Substitutions in a minibinder against a DUF4286 domain-containing protein

The target was a DUF4286 domain-containing protein from Flavobacterium: MIIYNVTSNVDNTIQEKWMAWMMEDHIPKIMEIGKFYKIKIVKVLTDHHDEGTTTYSVQYFADSREKLNEYYNDHSPKLRAESAGLFGDKVLQFRTELEIIQEFKSV

The starting minibinder was: MPEFIDAIYDLFLELLEEEGLLDLFDPEKVFAEIREEAGDDEEALKRYVRKYVNFLARKRPFLPPDRR

In silico complex, binder last:
Amino acid sequence: MIIYNVTSNVDNTIQEKWMAWMMEDHIPKIMEIGKFYKIKIVKVLTDHHDEGTTTYSVQYFADSREKLNEYYNDHSPKLRAESAGLFGDKVLQFRTELEIIQEFKSV
Amino acid sequence: MPEFIDAIYDLFLELLEEEGLLDLFDPEKVFAEIREEAGDDEEALKRYVRKYVNFLARKRPFLPPDRR
């Protein structure tokens, strides 16, 4: 199982607009594509340099490499272009992949 | 046609090297993503690259959890 992680540095002047778009349009649309079984959005709390930006991590959980590759090939370019068109350089993104080795849950 | 693109890529590498970031990820892959997002306007792409390297240097989104 693979996590496609997008770290987003969001200018505070558009943060509320970006969050509303993420919650109401972008993430729901990506979930409906059917390549991810879970999506988490988290705020990065350890950033002491709030120089007018807020940093988020959006984690897209795929069951397999094949599912993630389908997303990359068939959907990702259009979705990235949409985000860039709306926010330009006020949202900067760095993308990483994480493999889930093991998940532990408390009772 | 793409002469300023190559020059801005060299700028990207130089800025990454100055910040000690050059060997931490694939710079060609990241630069291609930057170009998709910023477009091929020379001044816009330069501003984006400088802003982007500052983001990587200050936020370190590729570092292991041990945050040094």

Every structure and every change in binding here was computed, not measured.

We began with E37→D in the binder's second helix, where glutamate lay against target A84 and formed a salt bridge with target R95. Checked in silico, it looked like a downgrade. Aspartate kept the bridge but lost A84, and binder E33 lost its own bridge to R95, so side-chain reach probably mattered.

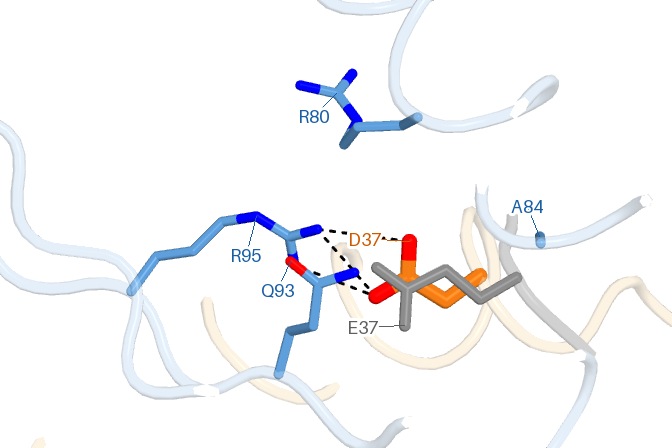
E37→D near target R80, A84, Q93 and R95, with the old side chain gray, the new one orange and target residues blue. Each close-up shows one of several predicted models, with close polar atoms joined by dashes; the discussion ignores those that don't recur across predictions.

Back on the starting sequence, K51→M replaced a third-helix lysine that touched target L92 and engaged target D89 through both a salt bridge and a backbone hydrogen bond. The binder showed a large loss in predicted affinity. No reliable binding pose emerged, plausibly because methionine could supply neither polar interaction.

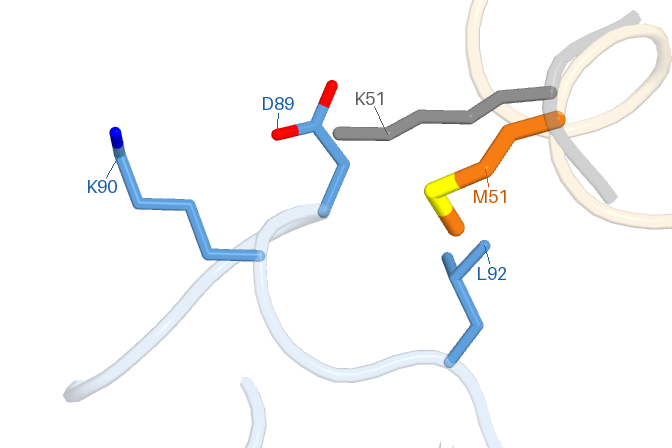
K51→M, laid onto the earlier pose, with target D89, K90 and L92.

E37→D/R58→P/F62→D paired the shorter acid with substitutions in the third helix, where R58 bridged to target E51 and F62 rested on target F94. According to the prediction, the binder became far worse at holding the target. It could not be placed with confidence. Proline may have disturbed the helix, but the effects could not be separated.

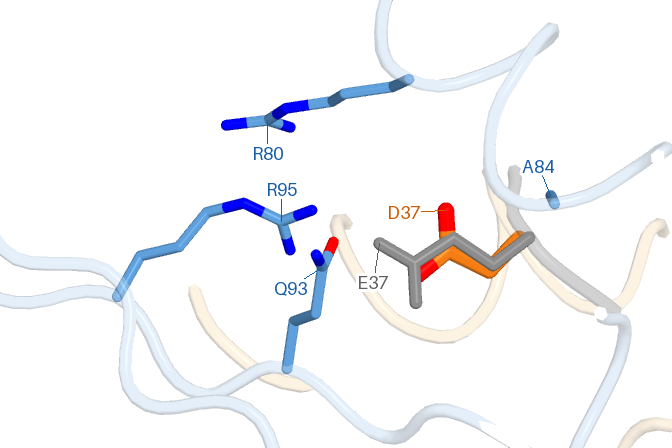
E37→D with target R80, A84, Q93 and R95.

R58→M alone replaced the arginine paired with target E51. Afterward, computed affinity was much lower, and the bound arrangement was uncertain. Methionine is long but uncharged, which suggested that the charge mattered.

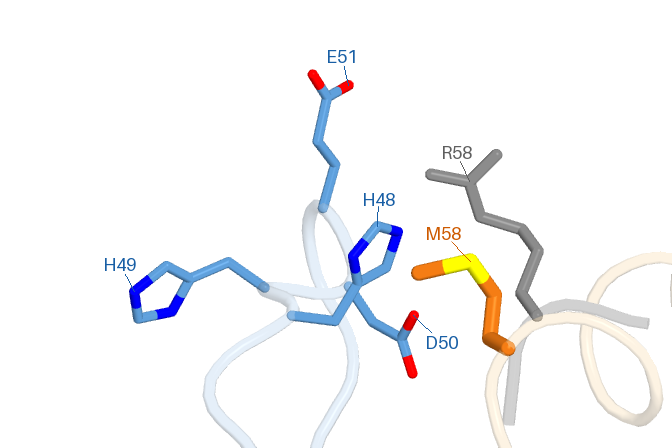
R58→M with target H48, H49, D50 and E51.

We then assessed F62→L, which exchanged the ring lying on target F94 for a smaller, branched side chain. The variant was predicted to greatly underperform the parent sequence, still the starting design. Leucine touched target V44 instead, and binder R58 gained a hydrogen bond to the backbone of target H49. Apparently neither made up for the aromatic ring.

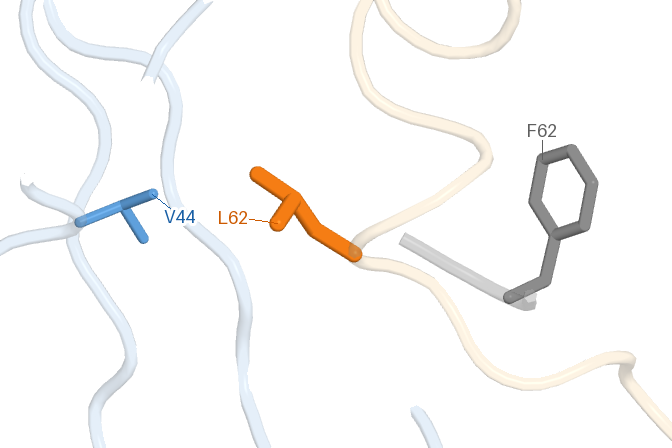
F62→L with target V44, the old binder laid onto the new pose.

P65→F changed a proline in the binder's tail loop that had no steady contact with the target. As a result, predicted affinity was gained, and this variant became the parent sequence. F65 settled against target F94, while binder F62 picked up target T46 and D47, and binder L63 reached target T7. Added hydrophobic burial and a repositioned tail may both have helped.

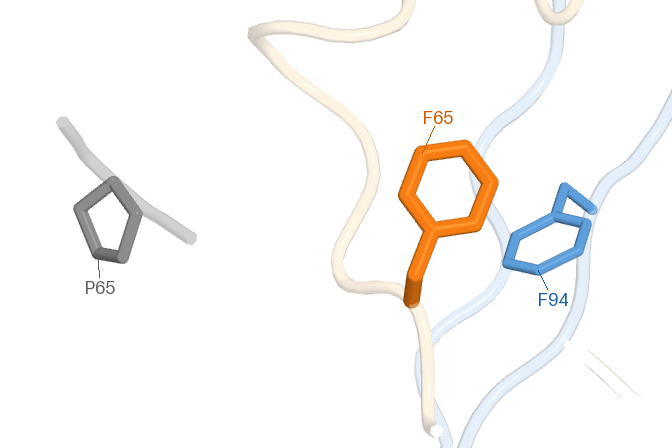
P65→F with target F94, the old binder laid onto the new pose.

F25→E/R58→Y/K59→H replaced a loop phenylalanine touching target F94 and third-helix residues bridging to target E51 and D47, respectively. In silico, it looked like a severe downgrade, with no dependable pose. Putting a charge beside F94 or giving up the salt bridges could each have contributed.

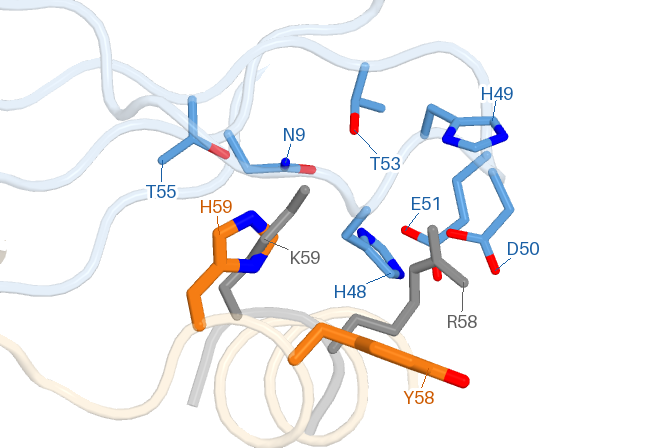
R58→Y/K59→H with target N9, H48, H49, D50, E51, T53 and T55.

K46→R altered a third-helix position with no stable target contact. The binder showed parity in predicted affinity with the parent sequence, which was retained. Arginine found no partner either. Binder K59 and F62 lost their contacts with target D47, suggesting that these were dispensable.

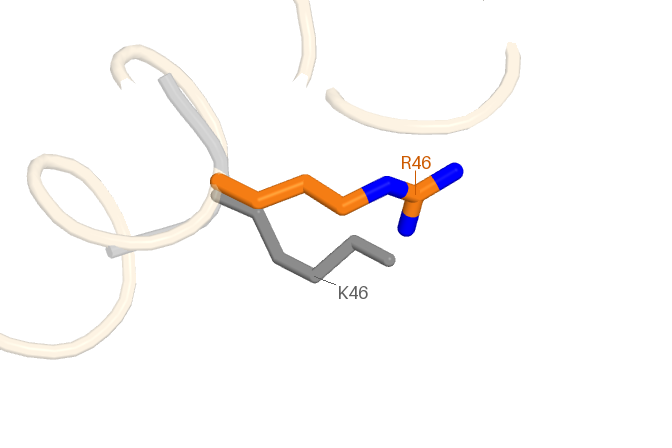
K46→R, with no target residue near enough to draw.

F62→Y added a hydroxyl to a ring that by now lay against target V44, T46 and D47. According to the prediction, this made the binder better at holding the target, and the substitution was carried forward. Tyrosine kept V44 and T46, while both it and binder K59 let go of D47. No new hydrogen bond appeared, so the contacts did not explain the gain.

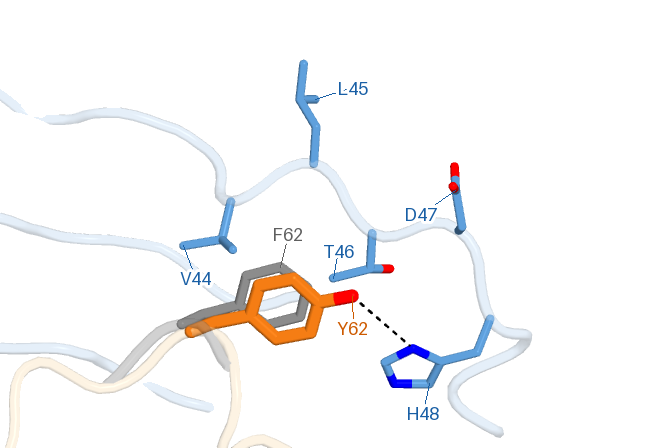
F62→Y with target V44, L45, T46, D47 and H48.

Next came E33→Q/I34→L/D66→P. In the second helix, E33 bridged to target R95 and I34 had no lasting target contact; in the tail, D66 grazed target T96. After these substitutions, modelled affinity was higher, and all three entered the parent sequence. Q33 hydrogen-bonded to R95 and the backbone of target Q93, L34 stayed off the interface, and P66 only brushed target F94 and T96. An amide can donate a hydrogen bond where a carboxylate cannot, and proline may have steadied the tail, but no variant isolated either effect.

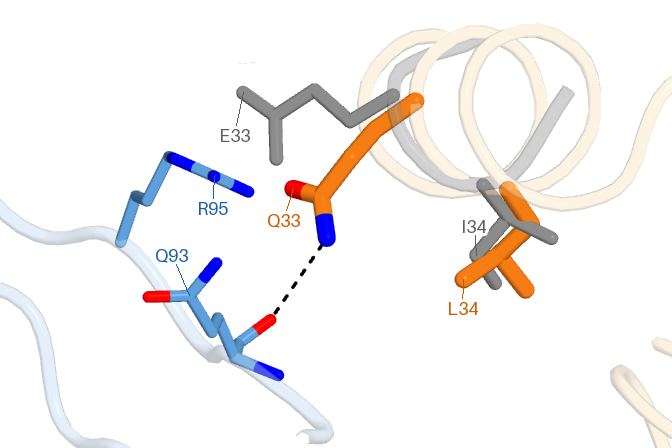
E33→Q/I34→L with target Q93 and R95.

We assessed Y52→A, removing a third-helix tyrosine that covered target L92 and Q93 and hydrogen-bonded to the latter's backbone. The variant fell far below the parent sequence in the prediction and had no convincing pose. Alanine presumably left that stretch of target strand without either the packing or the bond.

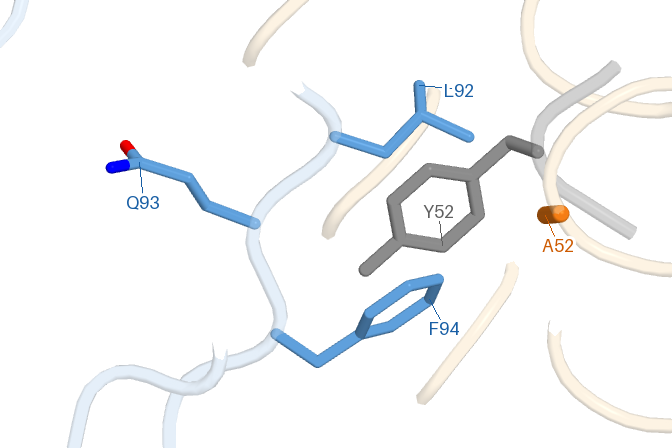
Y52→A with target L92, Q93 and F94.

E37→I/F55→A/L56→I changed the glutamate facing target A84 and R95, along with third-helix F55, which touched target N9, L92 and F94, and L56, which also touched F94. As a result, much predicted affinity was lost, and the pose was unresolved. Removing the large ring was a plausible cause, though the lost charge and altered branching could have shared the blame.

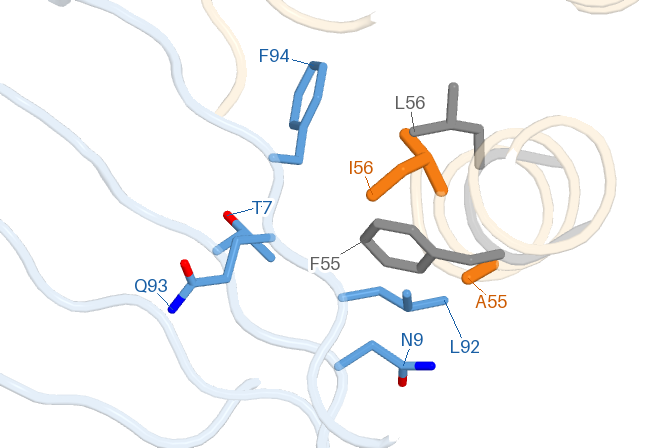
F55→A/L56→I with target T7, N9, L92, Q93 and F94.

F25→S/L56→F/F65→R replaced loop and helix residues that all converged on target F94. Checked computationally, it looked like a major downgrade and yielded no trustworthy complex. Together, the polar replacements and the bulkier ring probably disrupted the hydrophobic enclosure around F94.

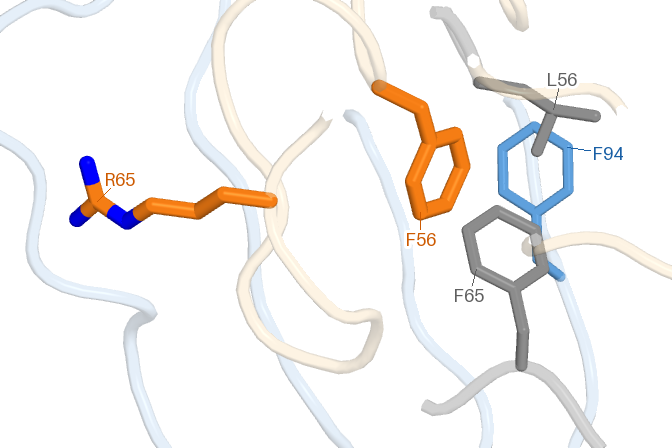
L56→F/F65→R with target F94.

N54→R lengthened a third-helix residue that had no regular partner on the target. Expected affinity stayed level with the parent sequence, and the substitution was not kept. Arginine did form a salt bridge with target E51, but perhaps added little because binder R58 already paired with that acid.

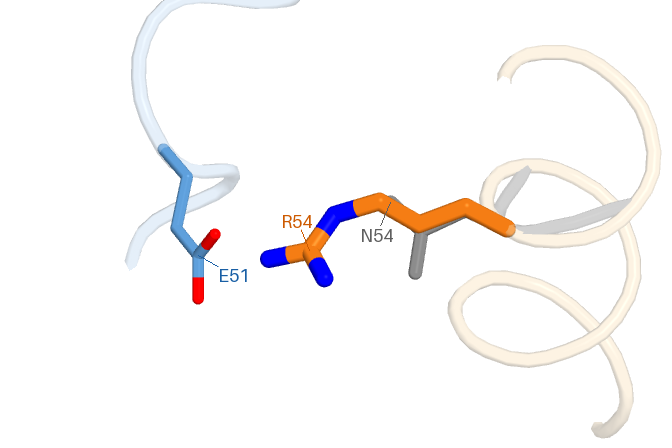
N54→R with target E51.

A44→L enlarged another third-helix residue lacking steady target contact. The prediction made the binder far worse at holding the target. Yet leucine reached target G88 and D89, binder R47 bridged to D89, and binder Y52 met target F94. These added contacts did not account for the loss, although crowding against the target loop was one possibility.

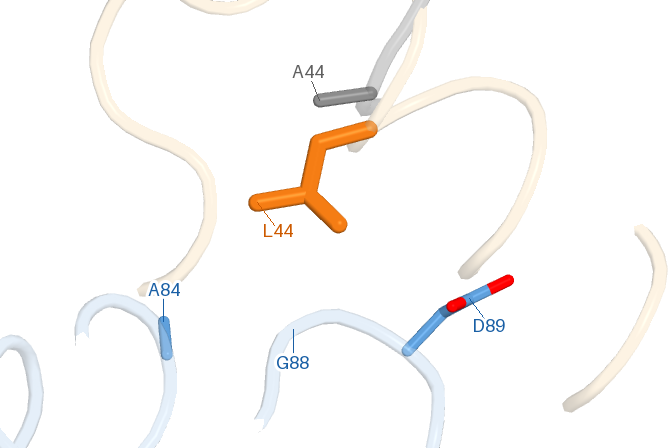
A44→L with target A84, G88 and D89, the old binder laid onto the new pose.

L56→I, now on its own, moved the branch point of a side chain resting on target F94. Afterward, computed affinity was lower. Isoleucine still touched F94, and binder R47 and Y48 gained contacts with target D89 and G88, respectively, but binder K51 lost target L92. Branching nearer the backbone may have suited the helix less well and shifted its fit.

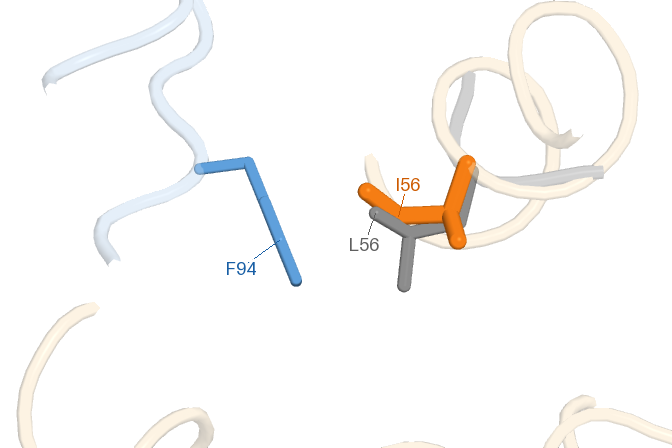
L56→I with target F94.

We assessed E36→W in the second helix, where glutamate formed a salt bridge with target R80. The variant was predicted to underperform the parent sequence by a wide margin. Tryptophan spread across target P77, R80 and A81, and binder R47 bridged to target D89, but this apparently could not replace the charge pairing with R80.

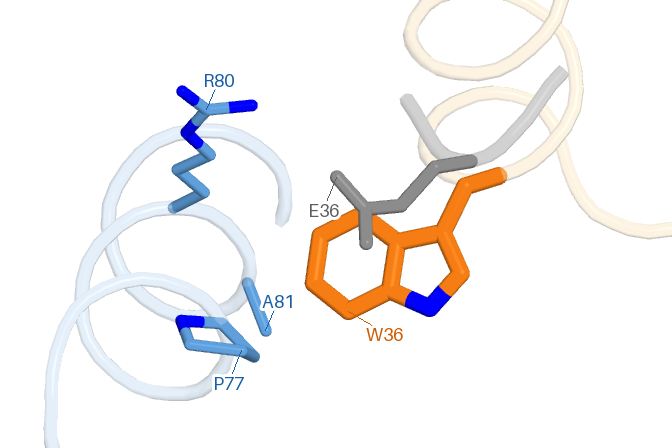
E36→W with target P77, R80 and A81.

A44→L/K51→R/Y52→A combined third-helix substitutions at the alanine without steady contact, the lysine holding target D89 and L92, and the tyrosine on target L92 and Q93. As a result, a great deal of predicted affinity was lost, and no pose could be trusted. A44→L and Y52→A had each been costly alone, so the result told us little about arginine at position 51.

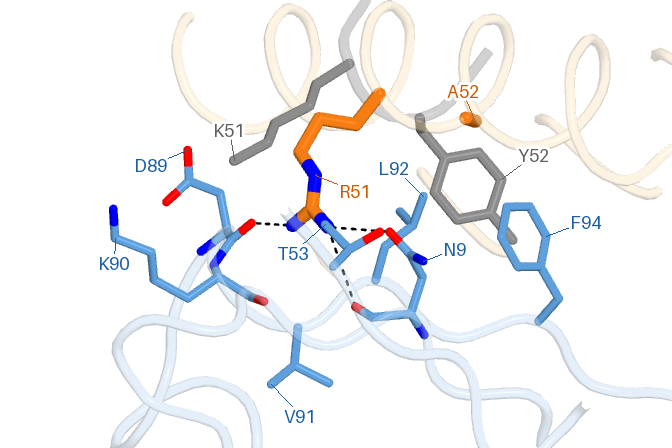
K51→R/Y52→A with target N9, T53, D89, K90, V91, L92 and F94.

The best design overall carried E33→Q/I34→L/F62→Y/P65→F/D66→P. It had a confidently modelled interface and was predicted to bind far better than the start. Its sequence was: MPEFIDAIYDLFLELLEEEGLLDLFDPEKVFAQLREEAGDDEEALKRYVRKYVNFLARKRPYLPFPRR

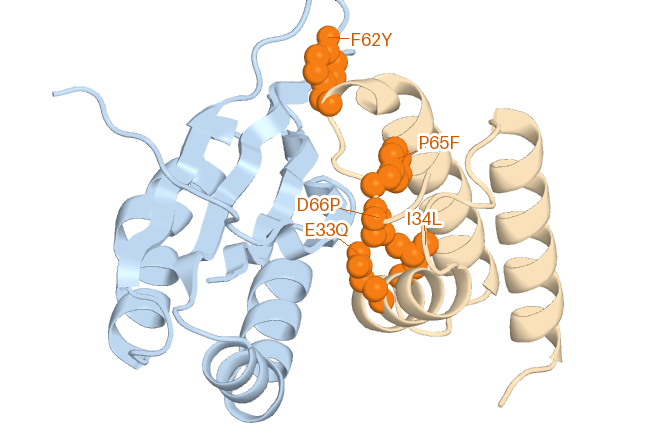
The final complex, with the target pale blue, the binder pale orange and side chains that differ from the start as orange spheres.

What the predictions favored was a hydrophobic, largely aromatic surface laid along the target strand from L92 to F94. Binder Y48, Y52 and F55 covered target L92, while binder F25, F55, L56, L63 and F65 surrounded target F94. Position 56 preferred leucine to isoleucine, position 65 preferred phenylalanine to proline, and position 62, beside target V44 and T46, did best with tyrosine.

Around that core, the predictions favored well-matched polar partners: lysine at 51 for target D89, arginine at 58 for target E51, and glutamates at 36 and 37 for target R80 and R95. Glutamine at 33 reached the backbone of target Q93, though its benefit was seen only alongside other substitutions. The changes to avoid were stripping away the aromatic rings, trading the charges at 36, 51 or 58 for hydrophobic bulk, shortening the acid at 37, and enlarging the alanine at 44 to leucine.